# Substitutions in a nanobody against a Caudoviricetes coil containing protein

The target is a coil containing protein from unclassified Caudoviricetes.

Target sequence: MSKDYKITTNIPHFNLTRFSGGISKGVCLNITKYVSYYESHGLRLTYKEVLQLKESMINFLRNNKGSEEACYQLEKGFTLETKHVKTLITDLHIYLNDPIHK

Starting nanobody, numbered sequentially along the chain: QVKLQQSGGGLVQPGGSLRLSCAASESISSIDTLGWYRQAPGNQRELVATISRDGRIDYADSVKGRFTISRDNAKNTVYLQMNNLEPGDTAVYYCNLEEWESRKWYVFYWGQGTQVTVSS

All structures and outcomes described here come from computational prediction rather than measurement.

## Candidate 1: Tyr109→Asp

Tyr109, in the nanobody's CDR3 loop, rests against target Glu39. With aspartate in its place, predicted affinity decreases, and the starting design remains the current lead. No reliable binding arrangement emerges, but a plausible cause is the exchange of a packing ring for a negative charge beside a glutamate.

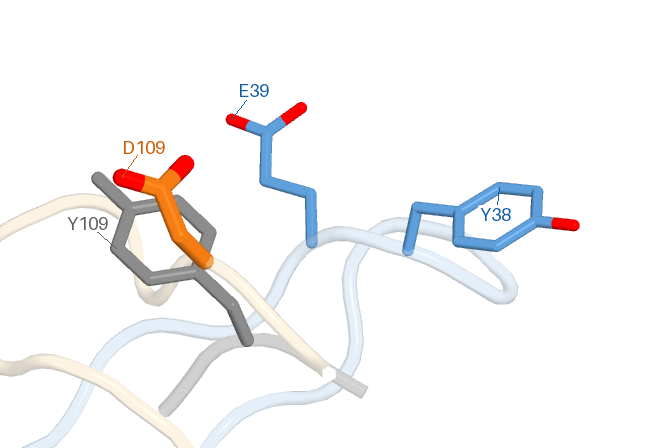
Tyr109→Asp, with the old side chain in gray, the new one in orange, and target Tyr38 and Glu39 in blue. These views use one predicted model apiece and draw its polar contacts as dashes; the text follows the consensus of the predictions, so the two can differ.

## Candidate 2: Lys104→Arg

Lys104 in CDR3 touches target Leu43, shares a backbone hydrogen bond with Arg44 and forms a salt bridge with Glu75. Arginine strengthens the modelled interaction and is carried forward. It keeps those contacts while adding packing against target Leu45 and a salt bridge to Glu49. Its longer reach and broader charged group probably suit this acidic patch.

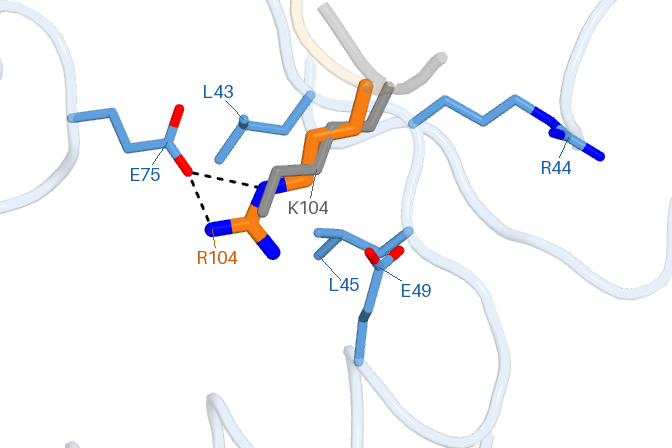
Lys104→Arg beside target Leu43, Arg44, Leu45, Glu49 and Glu75.

## Candidate 3: Phe108→Gln

CDR3 residue Phe108 meets target Ser40 through a hydrogen bond between their backbones. The glutamine candidate ranks better and becomes the current lead. The backbone bond persists, and the new amide also bonds to Ser40, which a phenyl ring cannot do. This likely helps, although other contacts shift too: binder Tyr106 gains a hydrogen bond to target Thr32 and leaves Arg44, while binder Glu101 loses its salt bridge to target Lys76.

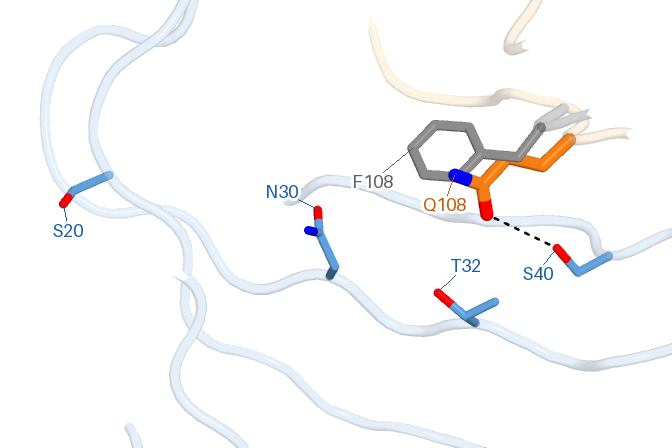
Phe108→Gln with target Ser20, Asn30, Thr32 and Ser40.

## Candidate 4: Trp105→Phe

Trp105 in CDR3 lies against target His41, Gly42, Leu43, Glu75, Lys76 and Phe78. The predicted effect of phenylalanine is positive, so the substitution is kept. The smaller ring retains His41, Leu43, Glu75 and Phe78. No added contact explains the gain, but the ring may fit the site more comfortably.

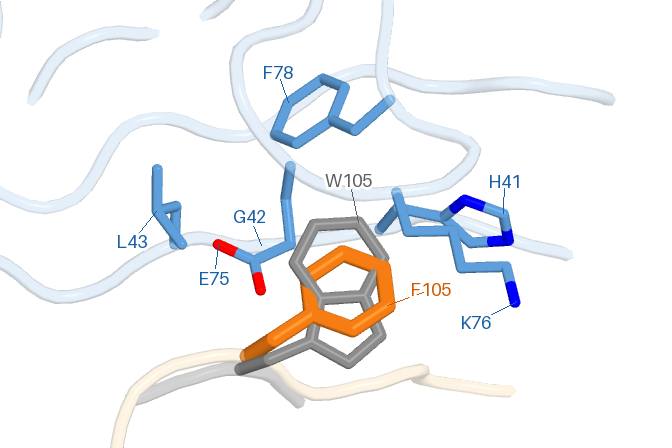
Trp105→Phe among target His41, Gly42, Leu43, Glu75, Lys76 and Phe78.

## Candidate 5: Phe105→Leu

Leucine replaces the binder ring that touches target His41, Leu43, Glu75 and Phe78. The modelled interaction gets weaker, and Phe105 stays. Leucine loses the His41 contact, suggesting that a flat aromatic face serves this site better than hydrophobicity alone.

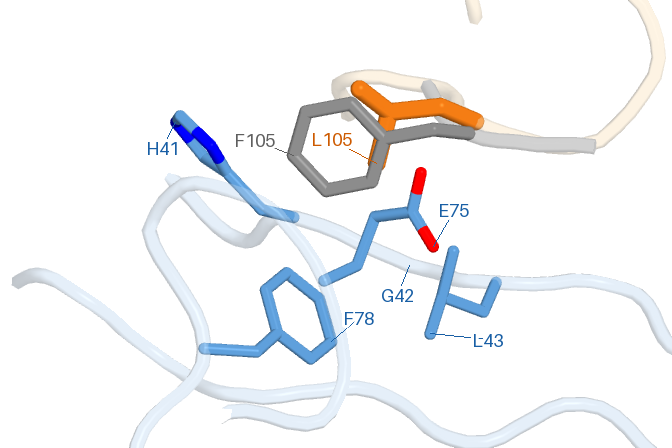
Phe105→Leu near target His41, Leu43, Glu75 and Phe78.

## Candidate 6: Arg104→Gly

Glycine removes the binder side chain that contacts target Leu45 and pairs with Glu49 and Glu75. Predicted affinity decreases, so arginine is retained. Only the backbone bond to target Arg44 survives, and neighboring binder Arg103 also loses its salt bridge to Glu49. Lost contacts and a more flexible loop may both contribute.

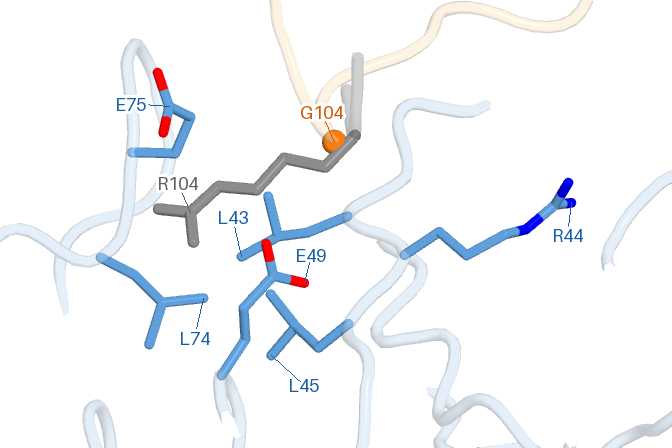
Arg104→Gly with target Arg44, Leu45, Glu49 and Glu75.

## Candidate 7: Asp58→Asn

Asp58 in CDR2 pairs with target Lys3 in the starting design but has no consistent partner in the current lead. Asparagine leaves predicted affinity essentially unchanged and is not adopted. It finds no partner either, so the charge here appears to matter little.

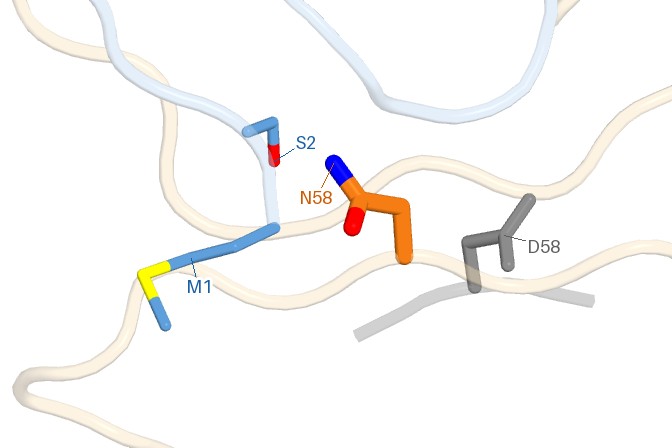
Asp58→Asn near target Met1 and Ser2.

## Candidate 8: Asp58→Tyr

The same unengaged binder aspartate now gives way to a large aromatic residue. This candidate ranks about level with the current lead, which keeps Asp58. Tyrosine makes no lasting target contact, so extra bulk seems to offer nothing here.

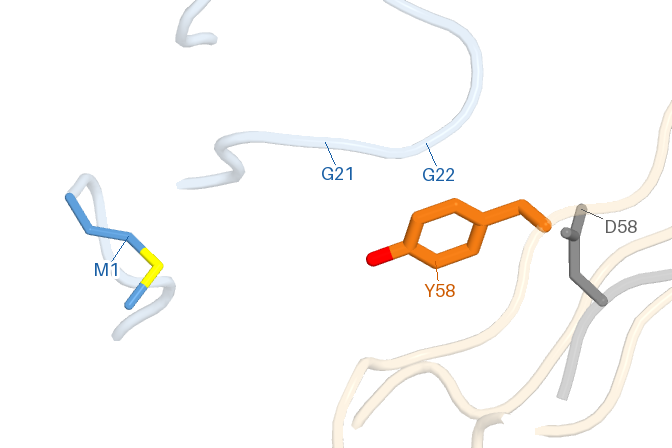
Asp58→Tyr near target Met1, Gly21 and Gly22.

## Candidate 9: Phe105→Tyr

This substitution adds a hydroxyl to the binder ring lying against target His41, Leu43, Glu75 and Phe78. The predicted effect is neutral, and phenylalanine remains. Tyrosine gains a hydrogen bond to His41 but stops touching Glu75, changes that may roughly cancel.

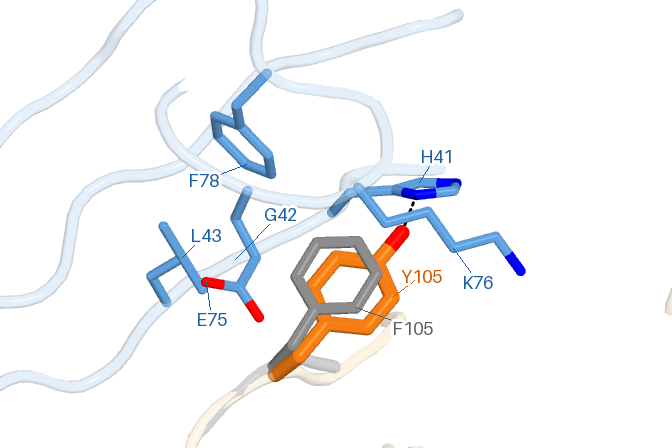
Phe105→Tyr among target His41, Leu43, Glu75 and Phe78.

## Candidate 10: Gln108→Phe

Binder Gln108, bonded to target Ser40 through both backbone and side chain, reverts to the starting residue. The candidate ranks worse and is set aside. The side-chain bond disappears, as does a hydrogen bond between framework Gln112 and target Tyr37. This supports the inference that a polar side chain suits position 108.

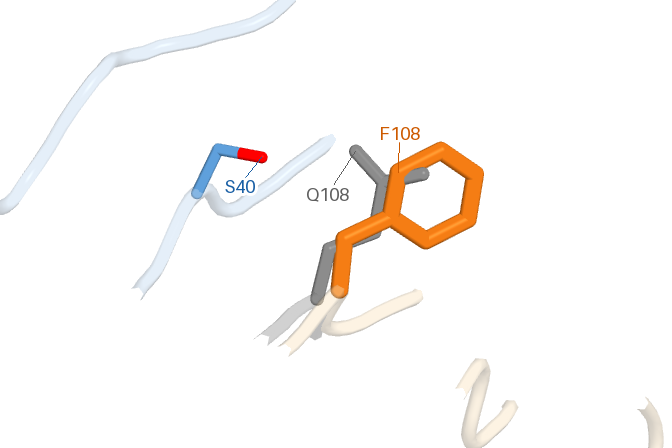
Gln108→Phe beside target Ser40.

## Candidate 11: Phe105→Val

Short, branched valine replaces the binder ring that spans target His41, Leu43, Glu75 and Phe78. The predicted effect is negative, leaving the current lead in place. Valine reaches only Leu43 and Glu75, so it probably underfills the site. Nearby, binder Val107 loses target Glu39, while binder Tyr106 gains contact with Arg44.

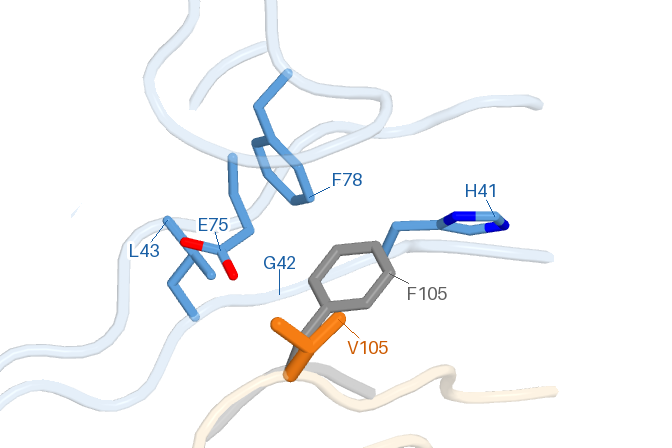
Phe105→Val with target His41, Leu43, Glu75 and Phe78.

## Candidate 12: Arg104→Phe and Phe105→Trp

Two CDR3 neighbors change together. Arg104 contacts target Arg44, Leu45, Glu49 and Glu75, while Phe105 touches His41, Leu43, Glu75 and Phe78. The modelled interaction becomes far weaker, and neither substitution is kept.

Phe104 preserves the backbone bond and Leu45 packing but cannot form salt bridges, and Trp105 trades target Phe78 for Gly42. Binder Glu98 and Tyr106 gain contacts with target Arg44. Candidate 4 already favors phenylalanine over tryptophan at 105, and losing the charge at 104 plausibly adds to the cost, though the shares cannot be separated.

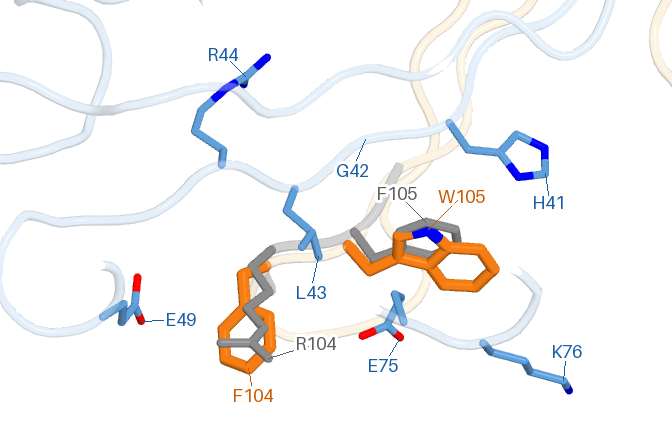
Arg104→Phe and Phe105→Trp with target His41, Leu43, Arg44, Glu49 and Glu75.

## Candidate 13: Tyr109→Phe

Binder Tyr109, which leans on target Glu39, loses its hydroxyl. Predicted affinity holds about steady, and tyrosine stays. Phenylalanine makes the same contact. Taken with the aspartate result, this suggests that the ring matters more than the hydroxyl.

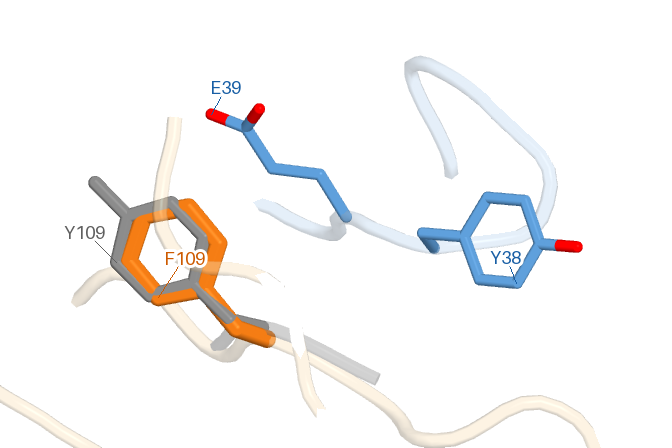
Tyr109→Phe beside target Tyr38 and Glu39.

## Candidate 14: Tyr59→Glu

Tyr59 in CDR2 only grazes target Met1. With glutamate, the modelled interaction is about as strong as before, and the current lead is unchanged. Glu59 has no persistent target contact, so the original one probably contributes little.

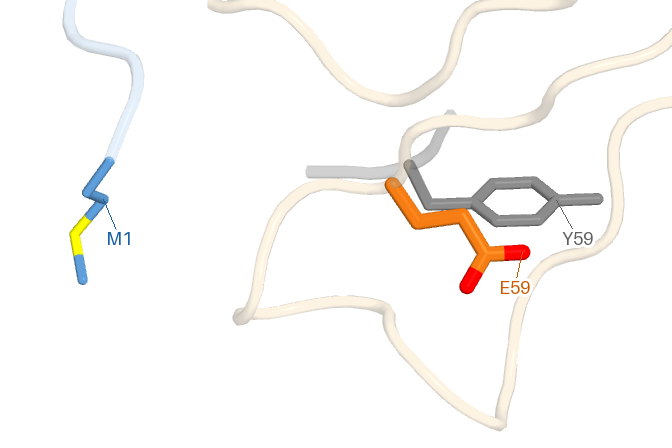
Tyr59→Glu near target Met1.

## Candidate 15: Thr50→Pro and Tyr106→Phe

Thr50 in CDR2 has no regular target partner. Tyr106 in CDR3 lies against target Gly42 and Leu43 and shares a backbone hydrogen bond with Gly42. With both replaced, predicted affinity increases, and the pair is carried forward.

Pro50 meets target Ile23, while Phe106 keeps the old contacts and adds Thr32 and Arg44. Framework Leu47 now touches target Phe19, and binder Glu98 pairs with Arg44, although binder Arg104 loses its bridge to Glu49. Broader nonpolar packing may explain the gain, but neither substitution is tested alone.

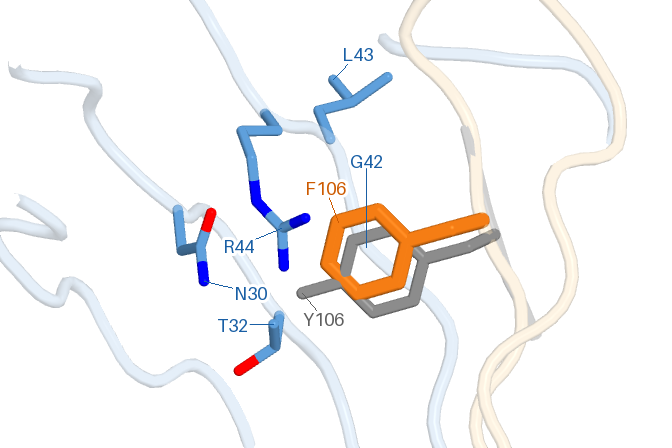
Tyr106→Phe with target Asn30, Thr32, Gly42, Leu43 and Arg44.

## Candidate 16: Ile51→Val and Phe105→Tyr

Ile51 in CDR2 brushes target Ile23, and binder Phe105 now contacts target His41, Gly42, Leu43, Glu75 and Phe78. The double substitution ranks worse and is dropped. Val51 makes no stable contact, while Tyr105 hydrogen bonds to His41 but loses Gly42 and Phe78. Since tyrosine is neutral in candidate 9, the cost could come from valine, from tyrosine in its altered surroundings, or from both.

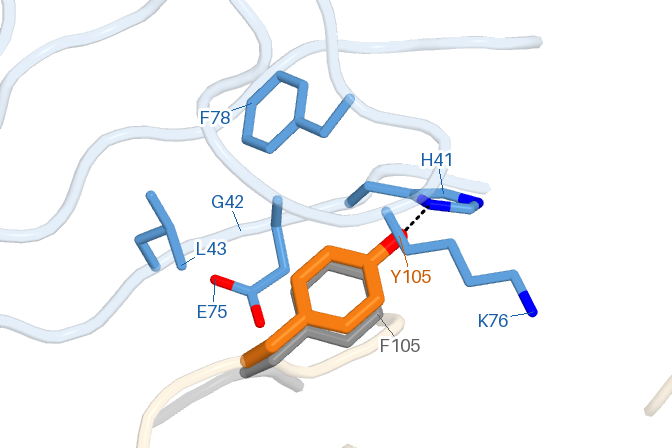
Phe105→Tyr beside target His41, Gly42, Leu43, Glu75 and Phe78.

## The resulting design

Candidate 15 is the best overall and ranks far better than the starting nanobody, with a confidently predicted interface. It carries Thr50→Pro, Lys104→Arg, Trp105→Phe, Tyr106→Phe and Phe108→Gln.

Final sequence: QVKLQQSGGGLVQPGGSLRLSCAASESISSIDTLGWYRQAPGNQRELVAPISRDGRIDYADSVKGRFTISRDNAKNTVYLQMNNLEPGDTAVYYCNLEEWESRRFFVQYWGQGTQVTVSS

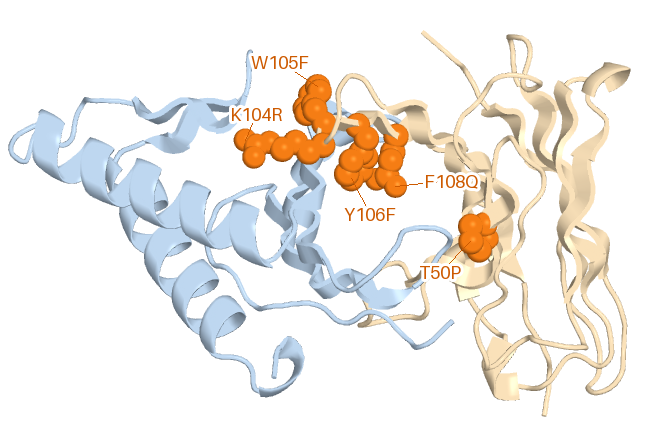
The final complex, with the target in pale blue, the binder in pale orange and side chains that differ from the start as orange spheres.

## What the target wants from a binder

The predictions favor an interface carried by CDR3 and the adjoining framework. Binder residues 104, 106, 108 and 110 form backbone hydrogen bonds with target Arg44, Gly42, Ser40 and Tyr38, respectively, in the alternating pattern of paired strands.

Along this stretch, arginine is preferred at 104, near target Leu43, Leu45 and an acidic patch, although its salt bridges do not persist in the final model. Position 105 favors phenylalanine, which reaches both target His41 and Phe78, with tyrosine at best an equal. Position 108 favors glutamine, which can hydrogen bond to target Ser40, and 109 accepts tyrosine or phenylalanine against target Glu39. Pro50 and Phe106 are favored as a pair, whereas the substitutions tried at 58 and 59 make little difference.

The predictions argue against aliphatic residues or bulky tryptophan at 105, phenylalanine at 108, aspartate at 109, and removal of the long, positively charged side chain at 104.